Mutations in a nanobody designed against YtxJ

The target is the bacillithiol system redox-active protein YtxJ from Flavobacteriia: MNWTVLEGTADLHALEAASGDRGFLVLKHSTRCPVSSQAALSLQRWEAPADTPPLFLVYVVEDRSLSLAMADRWEVRHESPQLLWWLNGKIQHHTSHFEVRGTTISAWMDQTIAPNLG

The starting nanobody and first reference, numbered sequentially like the target: QVKLEESGGGLVQAGGSLRLSCAASGRTFSISLIGWFRQTPGKERELVAAINLYRGKPHYADSVKGRFTISRDNAKSTVYLQMNSLKPEDTAVYYCAALDPDEDEMYWGPGTQVTVSS

Co-folded model of the target and the binder:
């Protein structure tokens, strides 16, 4: 799947306000960590369904202040690699390290799509 | 900063066992993930086993599941890799590695050679 790299000055309020019905995914990626590099490669190669939320990537070393602001704002302990799904005003799901892969996103979508939004 | 030192490598016949140790020293209180990678000449380092120190759940590469066991001694900041039923394909330099998410740093030991003869 493709992703958009967040600039270090990105406004998290604006990101949330611009989100669609599916929210958005965030990948916290470390260029210093082979586990993170393998996770990013796995996601890049994953054939995402058309209704998959948009994925944003943050470089946790290069854009550390943005990365830490996410942990503070969303109240999720910082890790890398870390995958987060913001939906309906909050982080609905997050995982780290070896569970950061496309099949995790599929499982989250199956759990979330099944419920009626009404 | 964190220092990692491996021990326990050596020469062993196929079917034999070795136990690797990784002693961590320095600012170890923030390490979230610690484990073992291995590397053969001309190939990238590959994950062997790792343990998340917050969740306690070990993770293994498919090639070593059922044969290798990662464990830790909480009191000594030491991680062990018990390697049983060794195969010539397990011949590699084994590296201890640790992830500090507070500083987004990945620390590596100098490596220990494991040679499995047929």
């Amino acid at each position: 799947m493709n992703w958009t790299v967040l600039e270090g000055t990105a406004d998290l309020h604006a990101l949330e306000a611009a989100s669609g019905d599916r929210g958005f995914l965030v990948l916290k990626h470390s260029t210093r960590c082979p586990v993170s590099s393998q996770a990013a490669l796995s996601l890049q190669r994953w054939e995402a369904p058309a209704d998959t939320p948009p994925l944003f990537l943050v470089y946790v070393v290069e854009d550390r202040s943005l990365s830490l602001a996410m942990a503070d704002r969303w109240e999720v302990r910082h890790e890398s690699p870390q995958l987060l799904w913001w939906l309906n005003g909050k982080i609905q799901h997050h995982t780290s390290h070896f569970e950061v892969r496309g099949t995790t996103i599929s499982a989250w979508m199956d759990q979330t799509i099944a419920p009626n939004l009404g | 900063q964190v220092k990692l030192e491996e021990s326990g490598g050596g020469l062993v016949q196929a079917g034999g066992s070795l136990r690797l140790s990784c002693a961590a020293s320095g600012r170890t209180f923030s390490i979230s993930l610690i484990g073992w990678f291995r590397q053969t000449p001309g190939k990238e380092r590959e994950l062997v086993a790792a343990i998340n120190l917050y969740r306690g759940k070990p993770h293994y590469a498919d090639s070593v599941k059922g044969r290798f066991t990662i464990s830790r001694d909480n009191a000594k900041s030491t991680v062990y890799l018990q390697m049983n039923s060794l195969k010539p394909e397990d011949t590699a330099v084994y590296y201890c590695a640790a992830l500090d998410p507070d500083e987004d740093e990945m620390y590596w030991g100098p490596g220990t050679q494991v040679t499995v003869s047929s």

All structures and binding outcomes here come from computation, not experiment.

Round 1. Mutating the binder from L to H at position 33 and P to L at position 101 is predicted to be strongly deleterious. In the reference, CDR1 residue L33 lies against target H97 and F98, while CDR3 residue P101 only grazes target H78 and E79. The variant cannot be placed reliably, and the two effects cannot be separated.

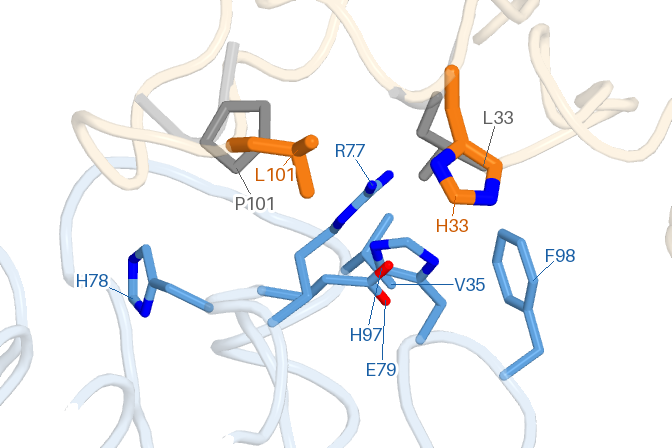
L33H and P101L laid onto the reference pose near target H97, F98, H78 and E79, with old side chains gray, new ones orange and target residues blue. Only one of the repeated predictions is pictured each time, with dashes for its possible hydrogen bonds; the text counts only contacts that most of the models share.

Round 2. With H replacing L at position 33 alone, computed binding goes down sharply. Again no dependable pose emerges, so this mutation is sufficient for the loss. The target surface at H97 and F98 probably suits a nonpolar leucine better than a polar ring.

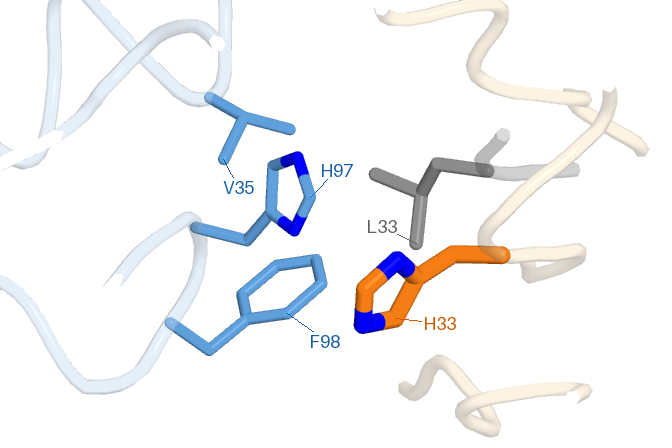
L33H with target V35, H97 and F98.

Round 3. H to Y at position 59, in CDR2, is predicted to be harmful. Both rings rest against target F98. Elsewhere, binder P101 gains a backbone hydrogen bond to target H78, and binder L99 loses contact with target C33. The larger ring may shift the binder, but the contacts give no clear cause.

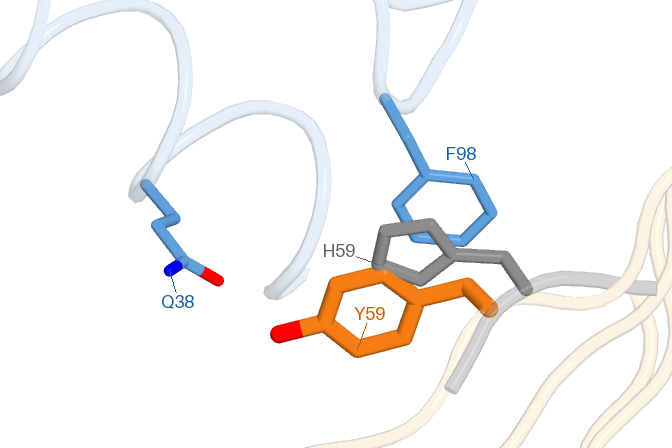
H59Y with target Q38 and F98.

Round 4. Predicted affinity increases with Y to R at position 54, in CDR2. The tyrosine hardly reaches target R77 and E79, whereas the arginine lies along R77 and forms a salt bridge with E79. That pairing apparently outweighs the nearby positive charge of R77. This variant becomes the reference.

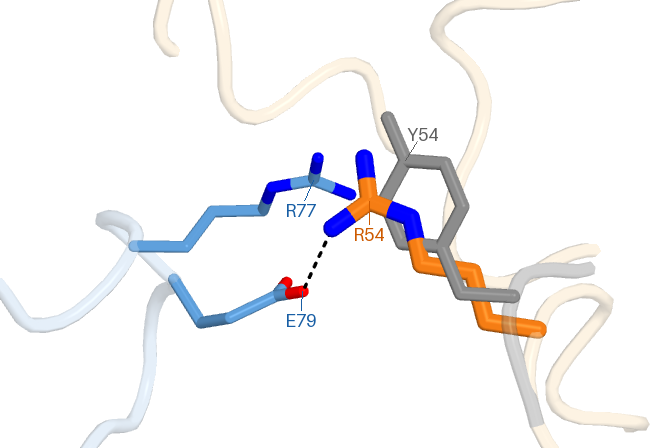
Y54R with target R77 and E79.

Round 5. Two CDR2 mutations, N to S at position 52 and K to I at position 57, are together predicted to be beneficial. Serine hydrogen-bonds to target H97, which the asparagine only skims in the reference. Isoleucine gives up the lysine's salt bridge to target E99, but binder R55 takes over that partner, and binder L33 now reaches target V35. Neither mutation can be credited alone, and both are carried forward.

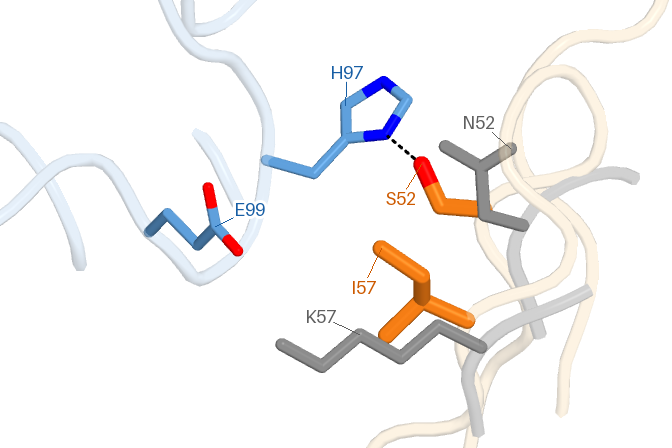
N52S and K57I with target H97 and E99.

Round 6. L to F at position 99, in CDR3, is predicted to be neutral. The ring keeps the leucine's contact with target C33 and extends to S30 and S80. There seems to be room for it, but the wider contact brings no clear gain, and the reference stays.

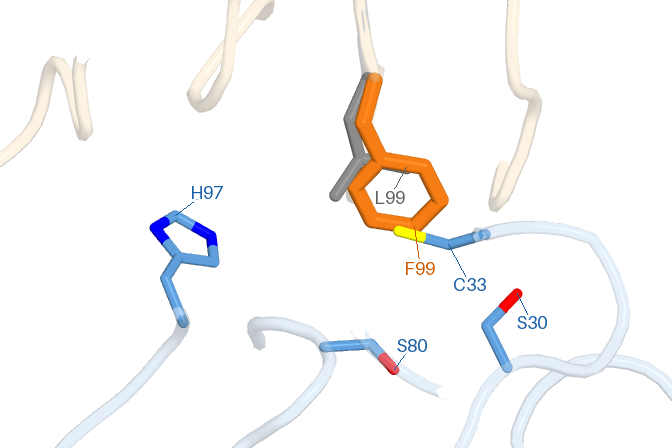
L99F with target S30, C33, S80 and H97.

Round 7. Combining G to N at position 56, L to F at position 99 and D to E at position 104 is predicted to be advantageous. Binder position 56 has no persistent target contact either way, and F99 meets target C33 and S80. In CDR3, E104 gives up the aspartate's salt bridge to target R64. It hydrogen-bonds to target S30, H78 and S80, makes a backbone hydrogen bond with R32, and lies against V60 and V61. Since F99 alone is neutral, the glutamate's longer reach is a plausible but unisolated cause. All three mutations enter the reference.

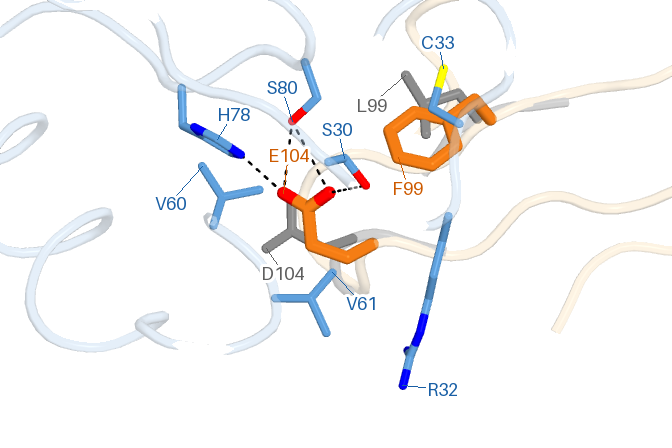
D104E and L99F with target S30, R32, C33, V60, V61, H78 and S80.

Round 8. Computed binding goes down steeply with S to L at position 32, S to E at position 52 and E to K at position 104. No trustworthy pose remains. Lysine cannot accept hydrogen bonds as binder E104 can, and would bring positive charge near target R64. Larger residues at binder positions 32 and 52 could also crowd target H97.

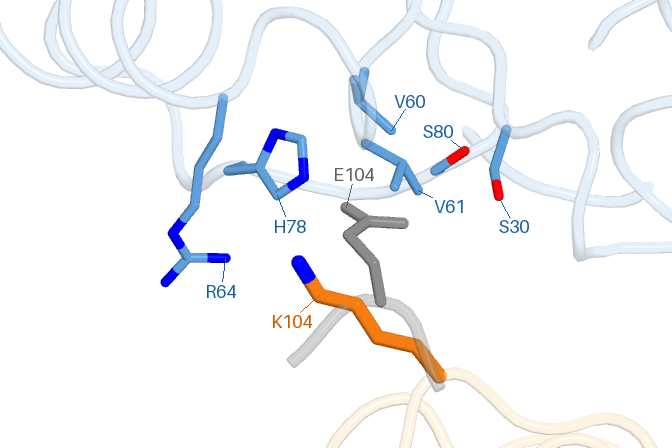
E104K with target S30, V60, V61, R64, H78 and S80.

Round 9. S to V at position 32, in CDR1, is predicted to be highly damaging. Serine only brushes target E79 and H97, while valine presses against H97. Binder R54 loses its hydrogen bond to the target H78 backbone, and binder F99 loses target S80. The branched side chain may push neighbouring loops out of position.

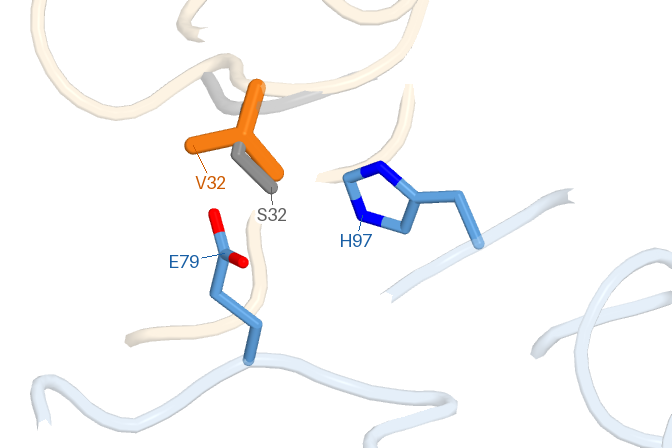
S32V with target E79 and H97.

Round 10. The mutations R to Y at position 54, P to V at position 101 and E to D at position 104 are predicted to be very harmful. Binder Y54 hydrogen-bonds to target R77 but cannot form a salt bridge with E79. V101 adds contact with target H78 and E79. D104 regains target R64 but loses S30, R32, V61 and S80, and binder R55 releases target T95. Reversing round 4 probably accounts for part of the decline.

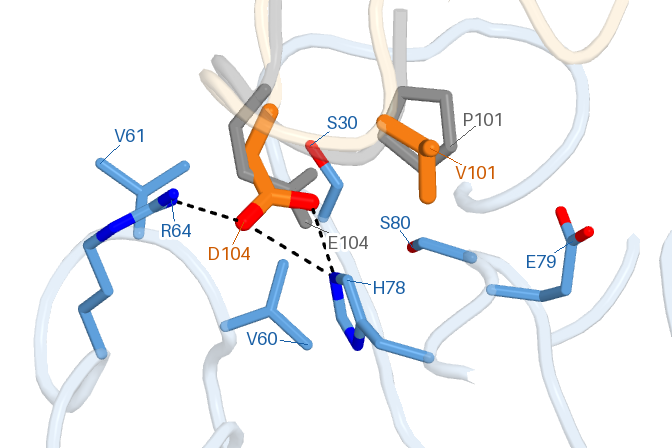
E104D and P101V with target S30, V60, V61, R64, H78, E79 and S80.

Round 11. Predicted affinity decreases with S to N at position 52, F to E at position 99 and E to D at position 104. Binder N52 retains the hydrogen bond to target H97, while E99 trades nonpolar contact with target C33 for hydrogen bonds to S80 and H97. D104 again pairs with target R64 but loses S30 and S80. Binder R54 and R55 also shed hydrogen bonds, so the new polar contacts seem insufficient compensation.

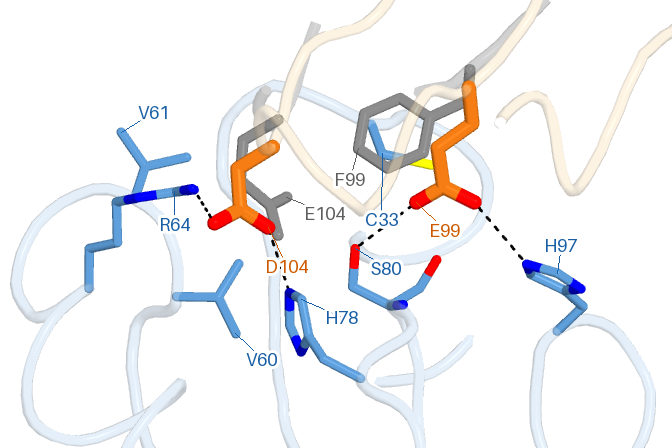
E104D and F99E with target C33, V60, V61, R64, H78, S80 and H97.

Round 12. R to I at position 54, F to E at position 99 and E to N at position 105 are jointly predicted to be severely deleterious. Binder I54 touches target E79 without a charge to pair with it, and binder R55 switches to that residue from target T95 and E99. Binder E99 bonds as in round 11, and N105 in CDR3 loses the salt bridge to target R32. The disrupted charge pairs are likely contributors.

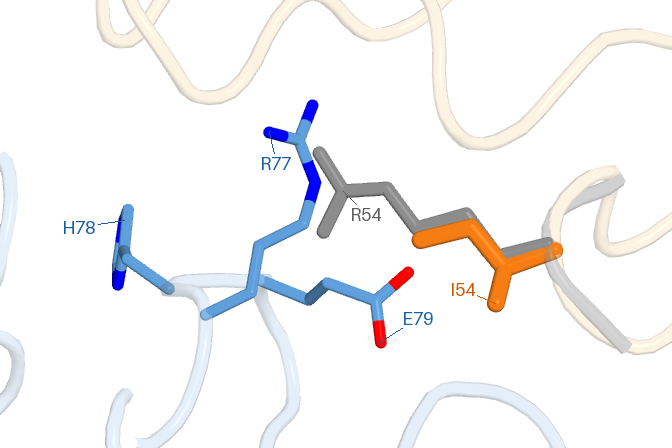
R54I with target R77, H78 and E79.

Round 13. When position 52 alone goes from S to I, computed binding goes down a long way. Isoleucine contacts target H97 and F98, but its side chain cannot hydrogen-bond to H97. Binder L33 loses target V35, and binder R54 loses its bond to the target H78 backbone. A small polar residue appears to fit best here.

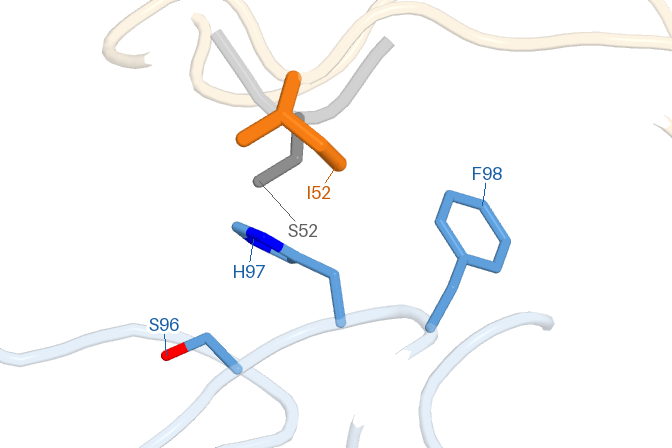
S52I with target S96, H97 and F98.

Round 14. L to S at position 33 with R to Y at position 54 is predicted to be severely damaging. The binder has no credible placement. Serine is probably too small and polar to cover target V35, H97 and F98, and tyrosine removes the charge that pairs with target E79.

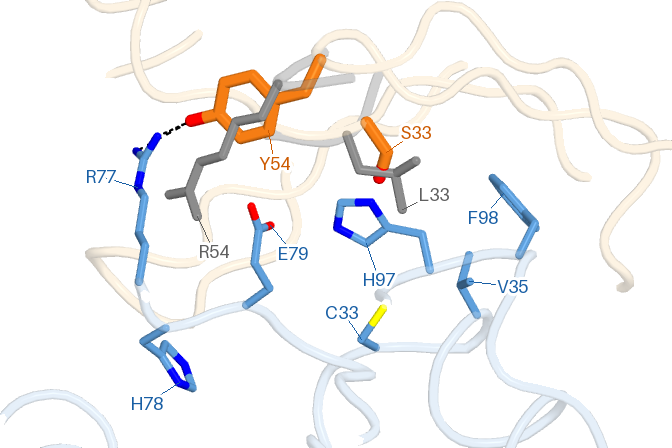
R54Y and L33S with target V35, R77, H78, E79, H97 and F98.

Round 15. Predicted affinity decreases greatly with L to R at position 33, R to I at position 54 and F to V at position 99. The pose is again unresolved. Arginine would put charge against the largely nonpolar patch at target V35 and F98, isoleucine cannot pair with target E79, and valine may fall short of target C33. Their separate shares are unknown.

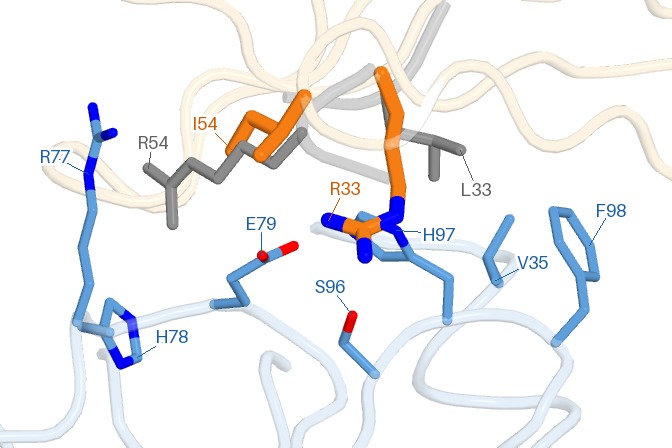
L33R and R54I laid onto the reference pose near target V35, R77, H78, E79, H97 and F98.

Round 16. A to V at position 50, P to F at position 101 and E to Y at position 104 are predicted to be highly deleterious. No reliable complex is obtained. All three add bulk, which could crowd target F98 beside binder A50 in CDR2 and disrupt the hydrogen bonds from binder E104 to target S30, H78 and S80.

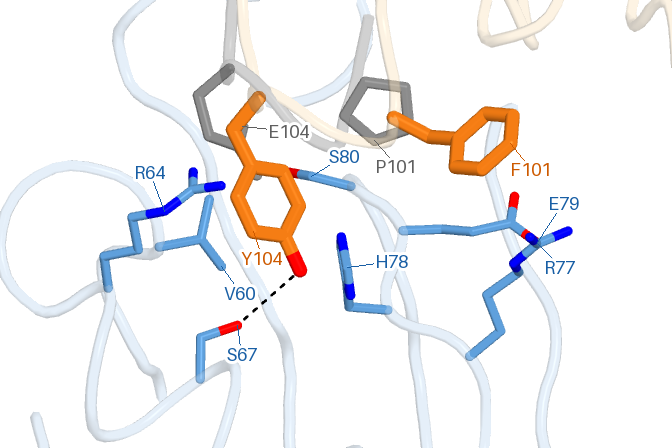
E104Y and P101F with target V60, R64, H78, E79 and S80.

Round 17. With S to N at position 52, I to K at position 57 and E to Q at position 105, computed binding goes down heavily. Binder N52 still hydrogen-bonds to target H97, and K57 recovers its salt bridge to target E99. Uncharged Q105, however, loses the bridge to target R32 and finds no lasting partner. Both this loss and the reversal of round 5 may contribute.

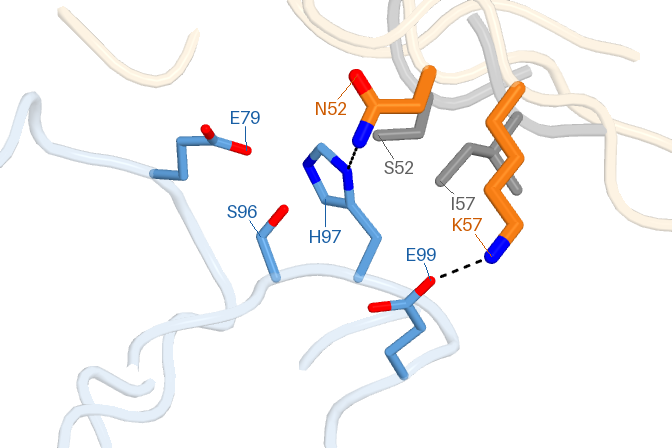
S52N and I57K with target E79, S96, H97 and E99.

Round 18. Changing A to S at position 50, F to L at position 99 and E to D at position 105 is predicted to be strongly harmful. Binder S50 scarcely meets target F98, and L99 keeps target C33 but loses S80. D105 touches target R32 without a salt bridge, perhaps because it is too short. Binder E104 gains a bridge to target R64, while R54 and R55 lose hydrogen bonds. Given round 6, positions 50 and 105 are the likelier causes.

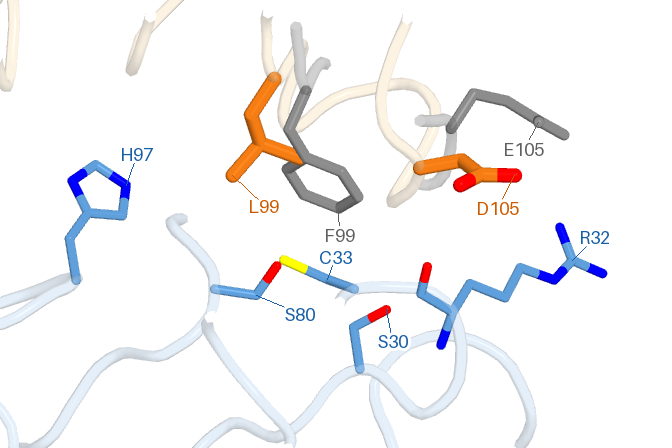
F99L and E105D with target S30, R32, C33, S80 and H97.

The best design overall is the round 7 variant, carrying N52S, Y54R, G56N, K57I, L99F and D104E. Its modelled interface is confident, and its predicted binding is far better than that of the start.

Its sequence is: QVKLEESGGGLVQAGGSLRLSCAASGRTFSISLIGWFRQTPGKERELVAAISLRRNIPHYADSVKGRFTISRDNAKSTVYLQMNSLKPEDTAVYYCAAFDPDEEEMYWGPGTQVTVSS

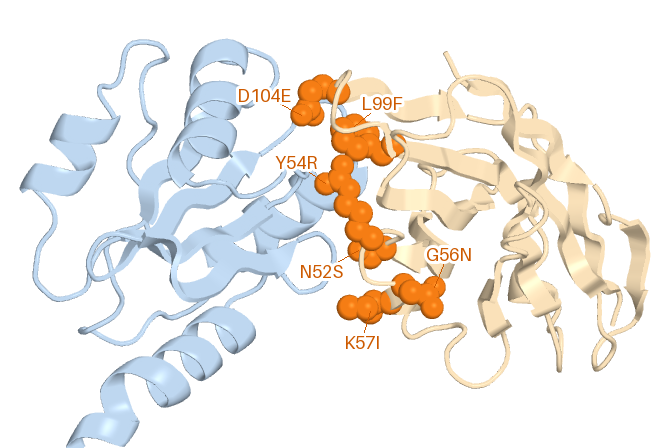
The final complex, with the target pale blue, the binder pale orange and side chains that differ from the start as orange spheres.

The predictions favor nonpolar cover of target V35, H97 and F98, centred on binder L33, with L47, A50 and H59 also against F98. Binder F37 and M106 cover target P34, and either leucine or phenylalanine at binder position 99 suits target C33. Around these contacts, they favor binder S52 bonding to target H97, R54 pairing with target E79, and R55 reaching target T95 and E99. Glutamate is preferred at binder position 104, for target S30, H78 and S80, and at 105, for target R32, although neither is tested alone.

The predictions disfavor polar or charged residues at binder position 33, bulkier nonpolar residues at 32 and 52, tyrosine at 59, and loss of the positive charge at 54. Replacements at binder positions 50, 101 and 105 also fare poorly, but only in combinations. Added contact does not by itself raise predicted affinity, particularly when existing hydrogen bonds are lost with it.